The starting design is a 119-residue nanobody (VHH) set against a WYL domain-containing protein from Halobacillus. The target sequence may cover just one domain of that protein.

Target: MSDLMVRAKEEKAKIEIIYMSGQGTLTQRMIRVIAIRDTYILAYCFNRKEVRAFHTENILSAFPITNSRGVGA

Starting nanobody: QVQLVESGGGLVQPGGSLRLSCAASGSTSSIIFVGWYRQAPGEQRESVASMSDAGDILYADSVKGRFTISRDNAKNTVALQMNSLKPEDTAVYYCHAIDLYRGVFSDYWGQGTQVTVSS

Predicted structure:
């Protein structure tokens, strides 16, 4: 996670995360990382079309967007 | 409780320049992010330029090389220098701040300033 986040920030690359919101709801977010801090990241969220802060402890997984098999959906 | 006030909008011809300013007041010590957004009539609001409290910057692709975000020496002021303006830049521009207090993020928005690029 941290290596992918650091690379994504440096390359300004779009990545996908699974994020747990305050009510325990899991959401899939497409983001571009702006800043990485100890307890949160700042990222542009493509789903919301705005910059959001994400608690690091609630980022359950992160993936590069290099697999294009998600075409149909 | 953070208050944001934008200024500097106006009417300008294509190719012209404007400088927007966002002044933040109130409990500003916990602000972790300030940025500029814009919304044209009938469109969704979109991020234009953003800056973290440590100076990390991101621009929308449509404005790279034309717009520059910066912090003023006044510490609580963030500016957006807009050069080579195009009709597609016409929008209401909003200042946005994110605050982190006791583990909770809060969003603050200004009331907006109109930028119109028209021949």
């Amino acid at each position: 996670m941290s290596d992918l986040m650091v690379r994504a920030k440096e390359e300004k690359a779009k990545i996908e995360i699974i994020y747990m919101s305050g009510q325990g709801t899991l959401t899939q977010r497409m983001i571009r990382v702006i800043a990485i801090r100890d307890t949160y990241i700042l990222a542009y969220c493509f789903n919301r079309k705005e910059v959001r802060a994400f608690h690091t402890e609630n980022i359950l997984s992160a993936f590069p967007i290099t697999n294009s098999r998600g075409v149909g959906a | 409780q953070v208050q944001l006030v934008e200024s500097g909008g106006g009417l300008v011809q294509p190719g012209g320049s404007l400088r927007l300013s966002c002044a933040a007041s109130g409990s500003t010590s916990s602000i972790i992010f300030v940025g500029w957004y814009r919304q044209a009539p009938g469109e969704q609001r979109e991020s234009v330029a953003s800056m973290s409290d440590a100076g990390d910057i991101l621009y929308a692709d449509s404005v790279k090389g034309r717009f520059t975000i910066s912090r003023d020496n006044a510490k609580n002021t963030v500016a957006l220098q807009m050069n080579s303006l195009k009709p597609e830049d016409t929008a209401v521009y909003y200042c946005h701040a994110i605050d982190l207090y006791r583990g909770v993020f809060s969003d603050y928005w200004g009331q907006g300033t109109q930028v119109t690029v028209s021949s």

All structures and binding effects described here are computed predictions, not measurements. Residues are numbered sequentially along each chain, with no antibody numbering scheme.

The nanobody lies mainly across the target's strands. In CDR1, Ile32 and Phe33 cover a hydrophobic patch made of target Tyr40, Leu42 and Val51. In CDR2, Ser52, Asp53 and Asp56 gather around target Arg37, and Asp56 also pairs with target Lys9. CDR3 reaches target Tyr40 and the stretch from Val51 to His55. The framework takes part too: its Tyr37 hydrogen-bonds to the backbone of target Val51, and its Ser47 rests against target Tyr44.

Each variant is made from the best design so far, called the parent, and is compared with it.

## Ser50 to Tyr

Here is how the Ser50 to Tyr variant fares: it is predicted to bind the target worse. In CDR2, the small serine only grazes target Ile34 and Val51, whereas tyrosine packs against Val51. Nearby, binder Tyr37 loses its contact with target Glu50 and its hydrogen bond to the Val51 backbone. Binder Ser47 bonds to that backbone instead and leaves target Tyr44. The ring seems to fit only by disturbing its neighbours, and Ser50 stays.

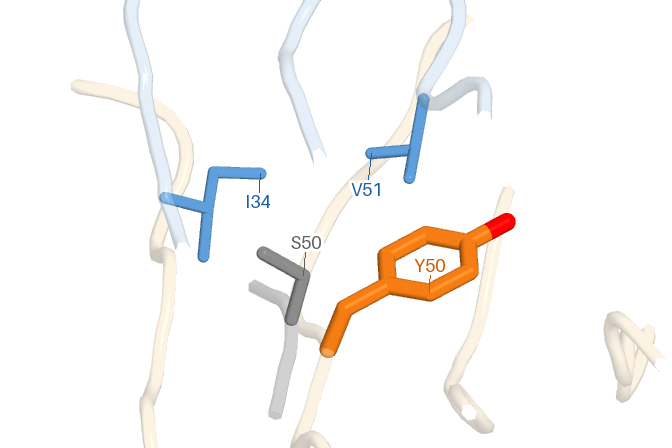
Ser50 to Tyr, with the old side chain in gray, the new one in orange, and target Ile34 and Val51 in blue. Each close-up shows one of several predicted models, with close polar atoms joined by dashes; the text follows the consensus of the predictions, so the two can differ.

## Asp56 to Ser

Modelling suggests that, on changing Asp56 to Ser, the binder loses much of its affinity. This CDR2 aspartate forms salt bridges with target Lys9 and Arg37 while lying against Ile34 and Ala35. The variant has no reliable pose, so its contacts cannot be read, but a neutral serine cannot supply the charge pairing, which is the likely cause. Asp56 is kept.

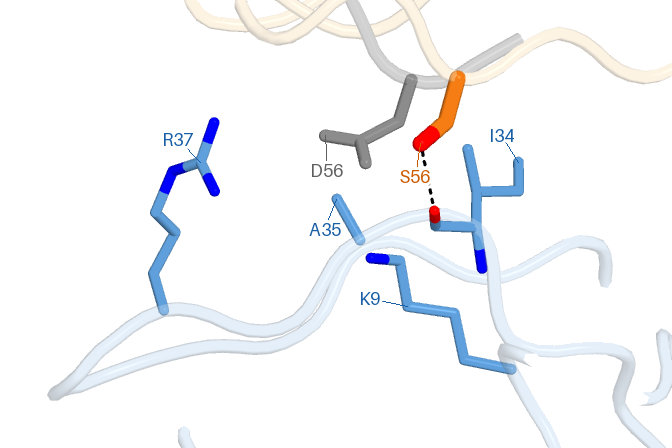
Asp56 to Ser, beside target Lys9, Ile34, Ala35 and Arg37.

## Ala54 to Arg and Asp56 to Glu

Ala54 to Arg with Asp56 to Glu: a better binder, by prediction. Glutamate keeps the salt bridges to target Lys9 and Arg37 and the packing on Ile34 and Ala35, with a longer reach. Arg54 lies against target Arg37, which alanine hardly met, although this brings like charges together. Binder Glu46 also gains contact with target Lys49, and binder Leu58 with target Tyr44. The credit cannot be divided between the two changes, and both are carried forward.

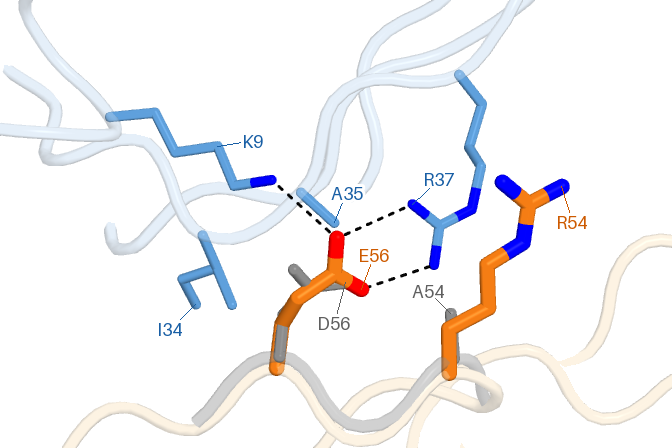
Asp56 to Glu and Ala54 to Arg, with target Lys9, Ile34, Ala35 and Arg37.

## Ile32 to Tyr and Glu56 to Val

The variant with Ile32 to Tyr and Glu56 to Val is predicted to bind the target far worse. In the parent, Ile32 touches target Tyr40 and Glu56 bridges target Lys9 and Arg37. The variant cannot be placed on the target with confidence. This echoes the earlier removal of the acid at position 56, though the bulkier residue in CDR1 may contribute. Neither change is kept.

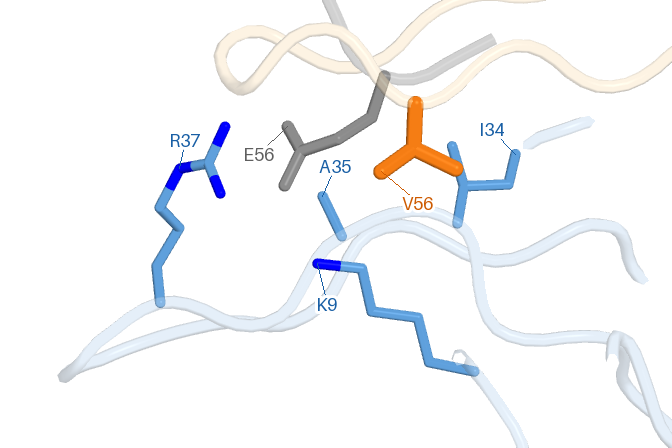
Glu56 to Val, laid onto the parent's pose, with target Lys9, Ile34, Ala35 and Arg37.

## Arg54 to Asp

On changing Arg54 to Asp, the modelled binder loses affinity for the target. Simple electrostatics would suggest the opposite, since aspartate replaces a like-charge approach to target Arg37 with a salt bridge. Other contacts shift in both directions, however. Binder Asp107 gains a salt bridge to target Arg52, while binder Glu46 and Ser47 lose their hold on target Lys49 and binder Glu56 leaves target Ala35. The losses may outweigh the gains, so a new salt bridge should not be judged in isolation. Arg54 stays.

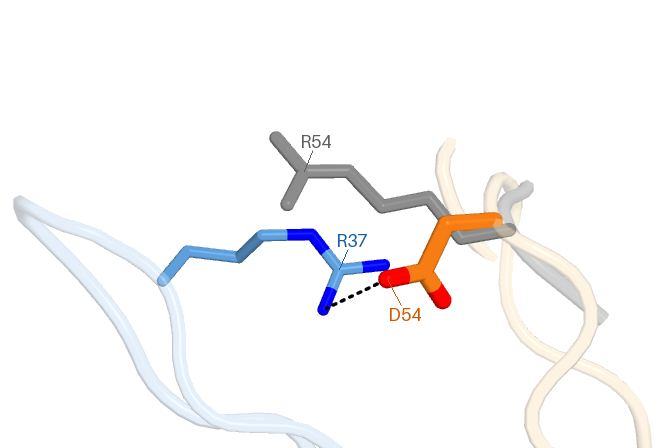
Arg54 to Asp, next to target Arg37.

## Ser106 to Gly

Ser106 to Gly: a better predicted binder. Neither residue at this CDR3 position makes lasting contact with the target, and some contacts elsewhere disappear, including the hydrogen bond from binder Ser52 to target Arg37. The contacts therefore do not explain the gain. Glycine allows backbone angles that other residues disfavor, which might ease the loop's shape. Gly106 joins the parent.

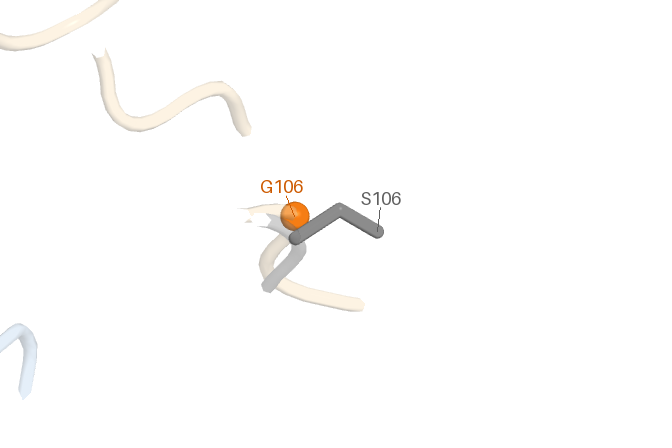
Ser106 to Gly, with no target residue close enough to draw.

## Phe33 to Val

As for the Phe33 to Val variant, it is expected to bind the target better. Valine meets the same target residues as the ring, Leu42 and Val51, with less bulk. Binder Ile98 loses touch with target Val51, but the framework engages further: Gln44 hydrogen-bonds to the backbone of target Arg48, and binder Glu46 and Ser47 regain target Lys49. A smaller side chain may let the whole nanobody settle more comfortably. Val33 is carried forward.

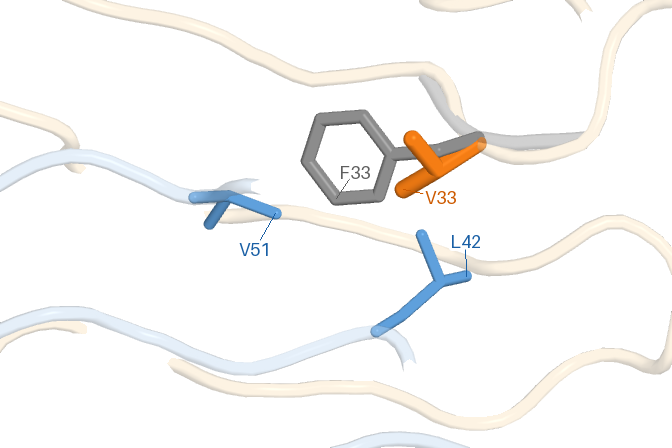
Phe33 to Val, facing target Leu42 and Val51.

## Ser50 to Lys and Leu58 to Trp

Modelling suggests that changing Ser50 to Lys and Leu58 to Trp costs the binder affinity. Both enlarged CDR2 side chains reach target Val51, and tryptophan retains leucine's contacts with target Ile34 and Tyr44. Yet binder Tyr37 loses its bond to the target Val51 backbone, and binder Ser47 comes off target Tyr44. The resemblance to Ser50 to Tyr suggests crowding at position 50, although tryptophan may share the blame. The parent stands.

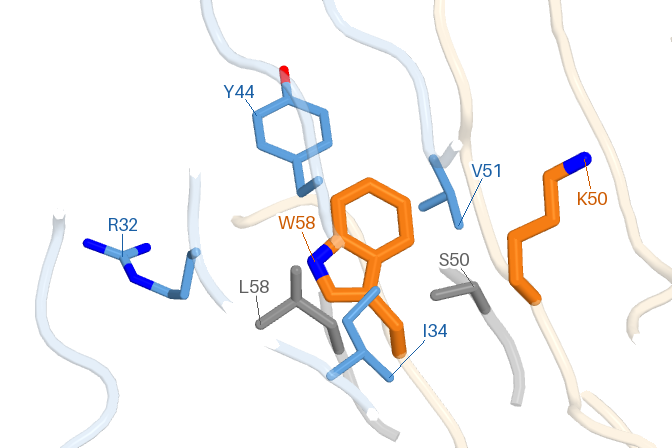
Leu58 to Trp and Ser50 to Lys, with target Arg32, Ile34, Tyr44 and Val51.

## Ser52 to Trp and Leu100 to Thr

Ser52 to Trp with Leu100 to Thr: a far worse binder in the prediction. Ser52 only brushes target Arg37 and Leu42 in this parent, while tryptophan spreads over Ile34, Leu42 and Val51. In CDR3, threonine gives up leucine's contact with target Tyr40. Elsewhere, binder Ile32 parts from target Leu42, binder Ser47 from target Tyr44, and binder Glu56 from its salt bridge with target Lys9. The new hydrophobic contact apparently cannot repay these losses, and both changes are dropped.

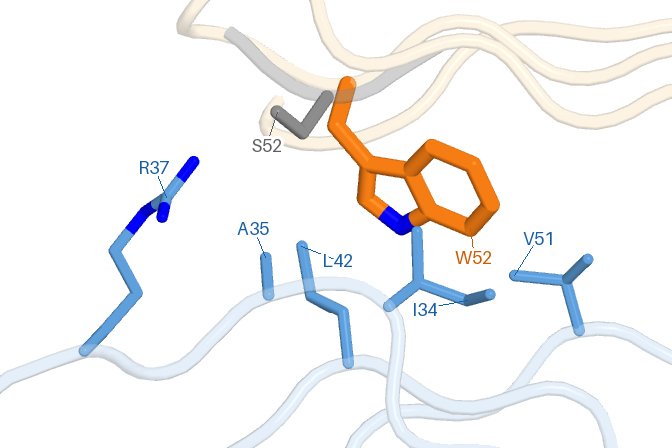
Ser52 to Trp, among target Ile34, Ala35, Arg37, Leu42 and Val51.

## Ser50 to Leu and Arg54 to Thr

Here is the prediction for Ser50 to Leu with Arg54 to Thr: the variant binds far worse. Locally both look reasonable, as leucine presses on target Val51 where serine scarcely reached, and threonine trades the like-charge approach to target Arg37 for a hydrogen bond. But binder Ile32, Ser47 and Glu56 lose the same contacts as in the previous variant. Bulk at position 50 is again a suspect, though it is not isolated here. Neither change is kept.

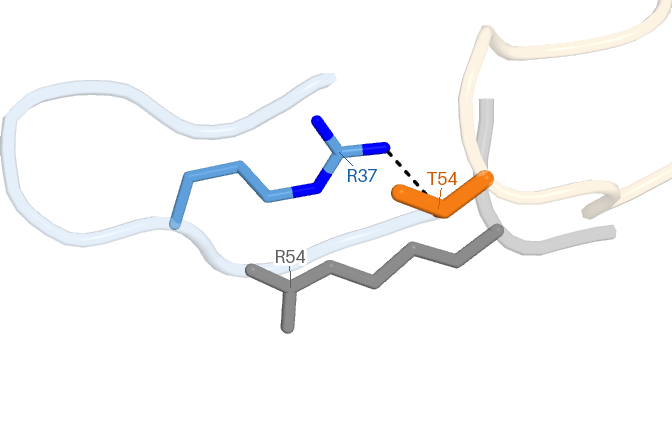
Arg54 to Thr, next to target Arg37.

## Ile98 to Met and Leu100 to Phe

With Ile98 to Met and Leu100 to Phe, the modelled binder retains about the same affinity. Methionine lies against target Arg52 as isoleucine does, and phenylalanine takes over leucine's contact with target Tyr40. These CDR3 replacements find no new partners, and binder Ile32 slips off target Leu42. The parent is unchanged.

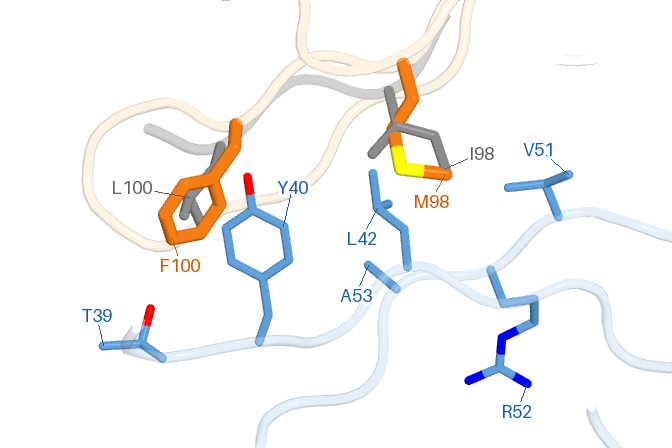
Ile98 to Met and Leu100 to Phe, with target residues including Tyr40, Leu42, Val51 and Arg52.

## Val33 to Leu and Leu100 to Asp

Val33 to Leu with Leu100 to Asp: a better binder, as computed. Leu33 keeps valine's contacts with target Leu42 and Val51, while Asp100 only skims target Tyr40, where leucine packed. Binder Ser52 recovers its hydrogen bond to target Arg37, and binder Ile98 returns to target Val51. Leucine may be a good intermediate size for position 33, but the two changes are not tested apart. Both enter the parent.

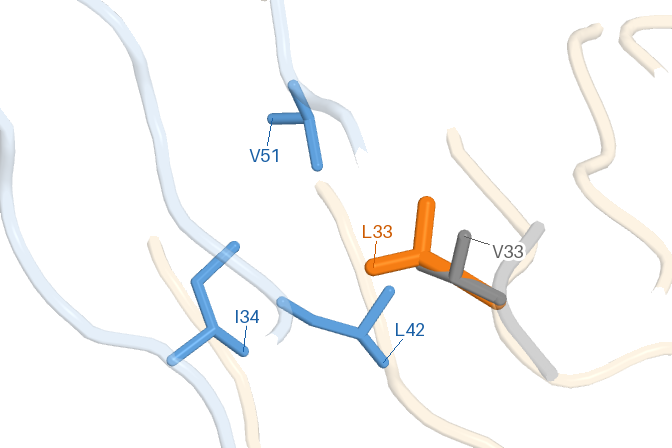
Val33 to Leu, facing target Ile34, Leu42 and Val51.

## Tyr101 to Glu and Val104 to Ile

The variant with Tyr101 to Glu and Val104 to Ile is predicted to bind about the same. Neither CDR3 position holds a steady contact with the target, before or after. A residue can belong to a binding loop without belonging to the interface. The changes are not adopted.

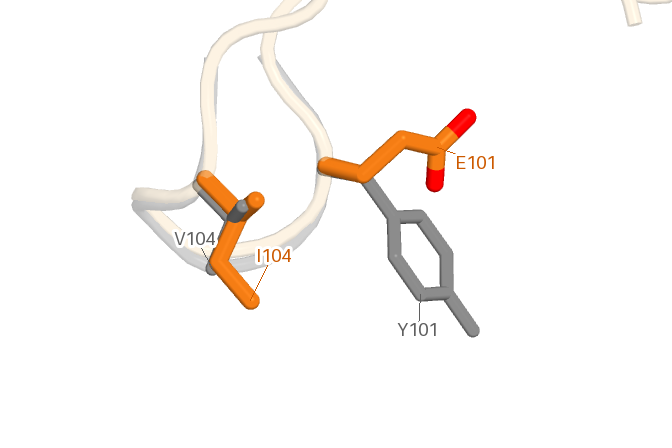
Tyr101 to Glu and Val104 to Ile, with no target residue near enough to show.

## Asp99 to Ser

Modelling suggests that, on changing Asp99 to Ser, the binder keeps roughly its affinity. Compare the same substitution at position 56: that acid has positive partners on the target, whereas this one in CDR3 has no stable partner there, and serine finds none. Asp99 stays.

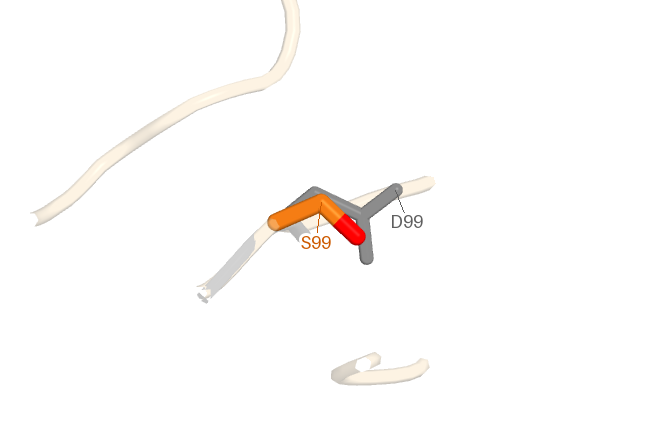
Asp99 to Ser, with no target residue in drawing range.

## Asp107 to Asn

Asp107 to Asn: no appreciable change in predicted binding. The amide removes the charge while preserving the shape. Although Asp107 reaches target Arg52 in the Arg54 to Asp variant, it has no persistent target contact in this parent, and neither does asparagine. The parent is retained.

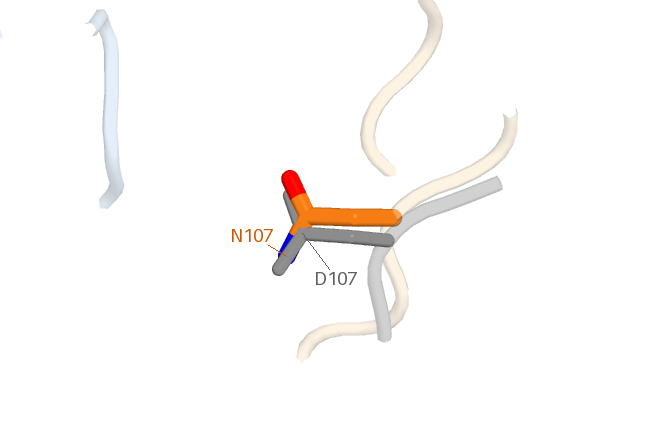
Asp107 to Asn, with no target residue close enough to include.

## Tyr101 to Glu

Taken alone, Tyr101 to Glu gives a variant expected to bind about as well as the parent. Neither the ring nor the acid engages the target steadily, in agreement with the earlier paired change. Tyr101 remains.

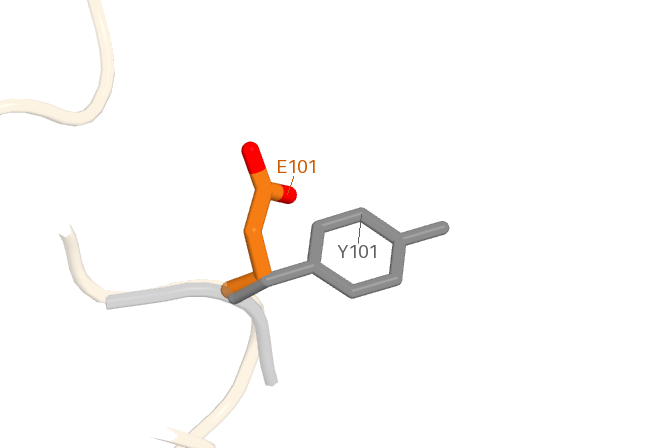
Tyr101 to Glu, with no target residue near enough to draw.

## Asp99 to Ser and Tyr101 to Glu

On combining Asp99 to Ser with Tyr101 to Glu, the binder retains about the same modelled affinity. In effect, a negative charge moves along CDR3 between two positions that stay out of the interface. The backbone hydrogen bond between binder Gly103 and target His55 is lost without evident cost. The pair is not carried forward.

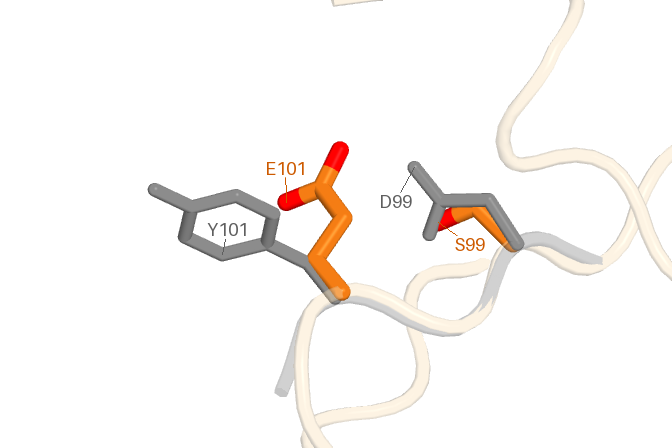
Asp99 to Ser and Tyr101 to Glu, with no target residue in drawing range.

## Val104 to Ile

Val104 to Ile: essentially the same predicted binding. Isoleucine adds one carbon, but like valine it finds no lasting contact with the target, so there is presumably little to gain. Val104 stays.

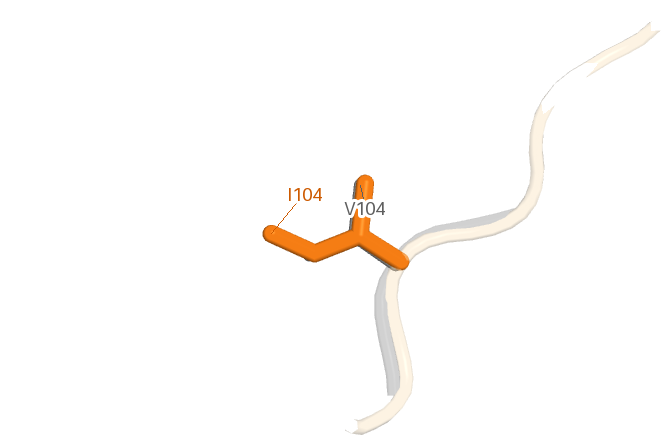
Val104 to Ile, with no target residue close enough to show.

## Leu33 to Trp and Asp53 to Ile

Here is how the variant with Leu33 to Trp and Asp53 to Ile fares: it is predicted to bind far worse. Tryptophan adds target Ile34 to the contacts with Leu42 and Val51, while isoleucine forfeits the salt bridge to target Arg37. Binder Ser52 also loses its bond to that arginine, and binder Ile32 and Ser47 leave target Leu42 and Tyr44, respectively. Excess bulk, the missing charge, or both could be responsible. Neither change is kept.

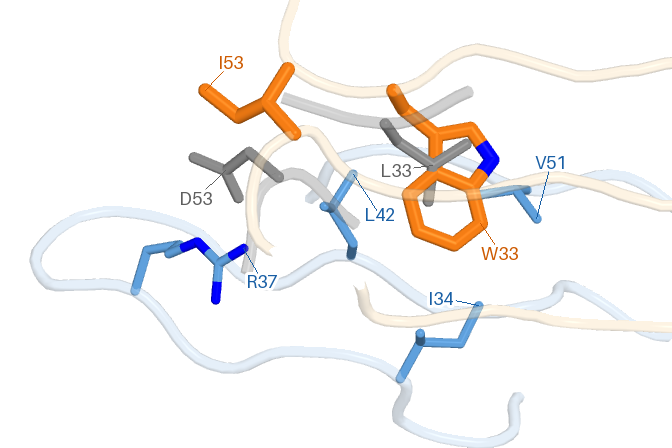
Leu33 to Trp and Asp53 to Ile, with target Ile34, Arg37, Leu42 and Val51.

## The resulting design

The best design overall is the parent produced by Val33 to Leu with Leu100 to Asp. Relative to the start it carries Phe33 to Leu, Ala54 to Arg, Asp56 to Glu, Leu100 to Asp and Ser106 to Gly. It is predicted to bind far better than the starting nanobody, and its interface is modelled with confidence.

Final nanobody: QVQLVESGGGLVQPGGSLRLSCAASGSTSSIILVGWYRQAPGEQRESVASMSDRGEILYADSVKGRFTISRDNAKNTVALQMNSLKPEDTAVYYCHAIDDYRGVFGDYWGQGTQVTVSS

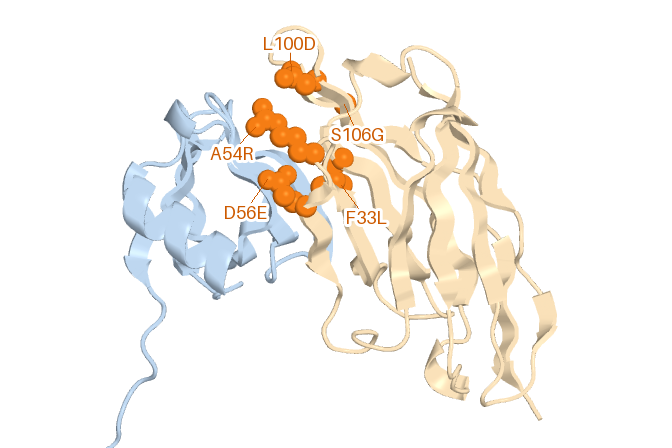
The whole final complex, with the target in pale blue, the binder in pale orange, and side chains that differ from the start as orange spheres.

The predictions favor a binder that meets target Lys9 and Arg37 with acids from CDR2. The evidence is strongest at binder position 56, where both Asp and Glu form the salt bridges and both variants lacking the acid fare far worse. Binder Asp53 and Ser52 complete this polar cluster, but a further acid is not favored at position 54, where Arg does better than Asp.

Over target Leu42 and Val51, the predictions favor a modest aliphatic side chain, Val or Leu, at binder position 33. Binder Ile32, Leu58, Ile98 and Phe105 supply the surrounding packing, while framework Tyr37, Gln44, Glu46 and Ser47 hold the target from Arg48 to Val51. In CDR3, Gly is favored over Ser at 106, and the changes tried at 99, 101, 104 and 107 matter little.

What the predictions disfavor, besides losing the acid at 56, is added bulk in the middle of the interface. Every variant that enlarges binder Ser50 or Ser52, or puts Trp at 33, fares worse, though most carry a second change. Each gains local contact while losing established contacts elsewhere, so the favored design keeps positions 50 and 52 small.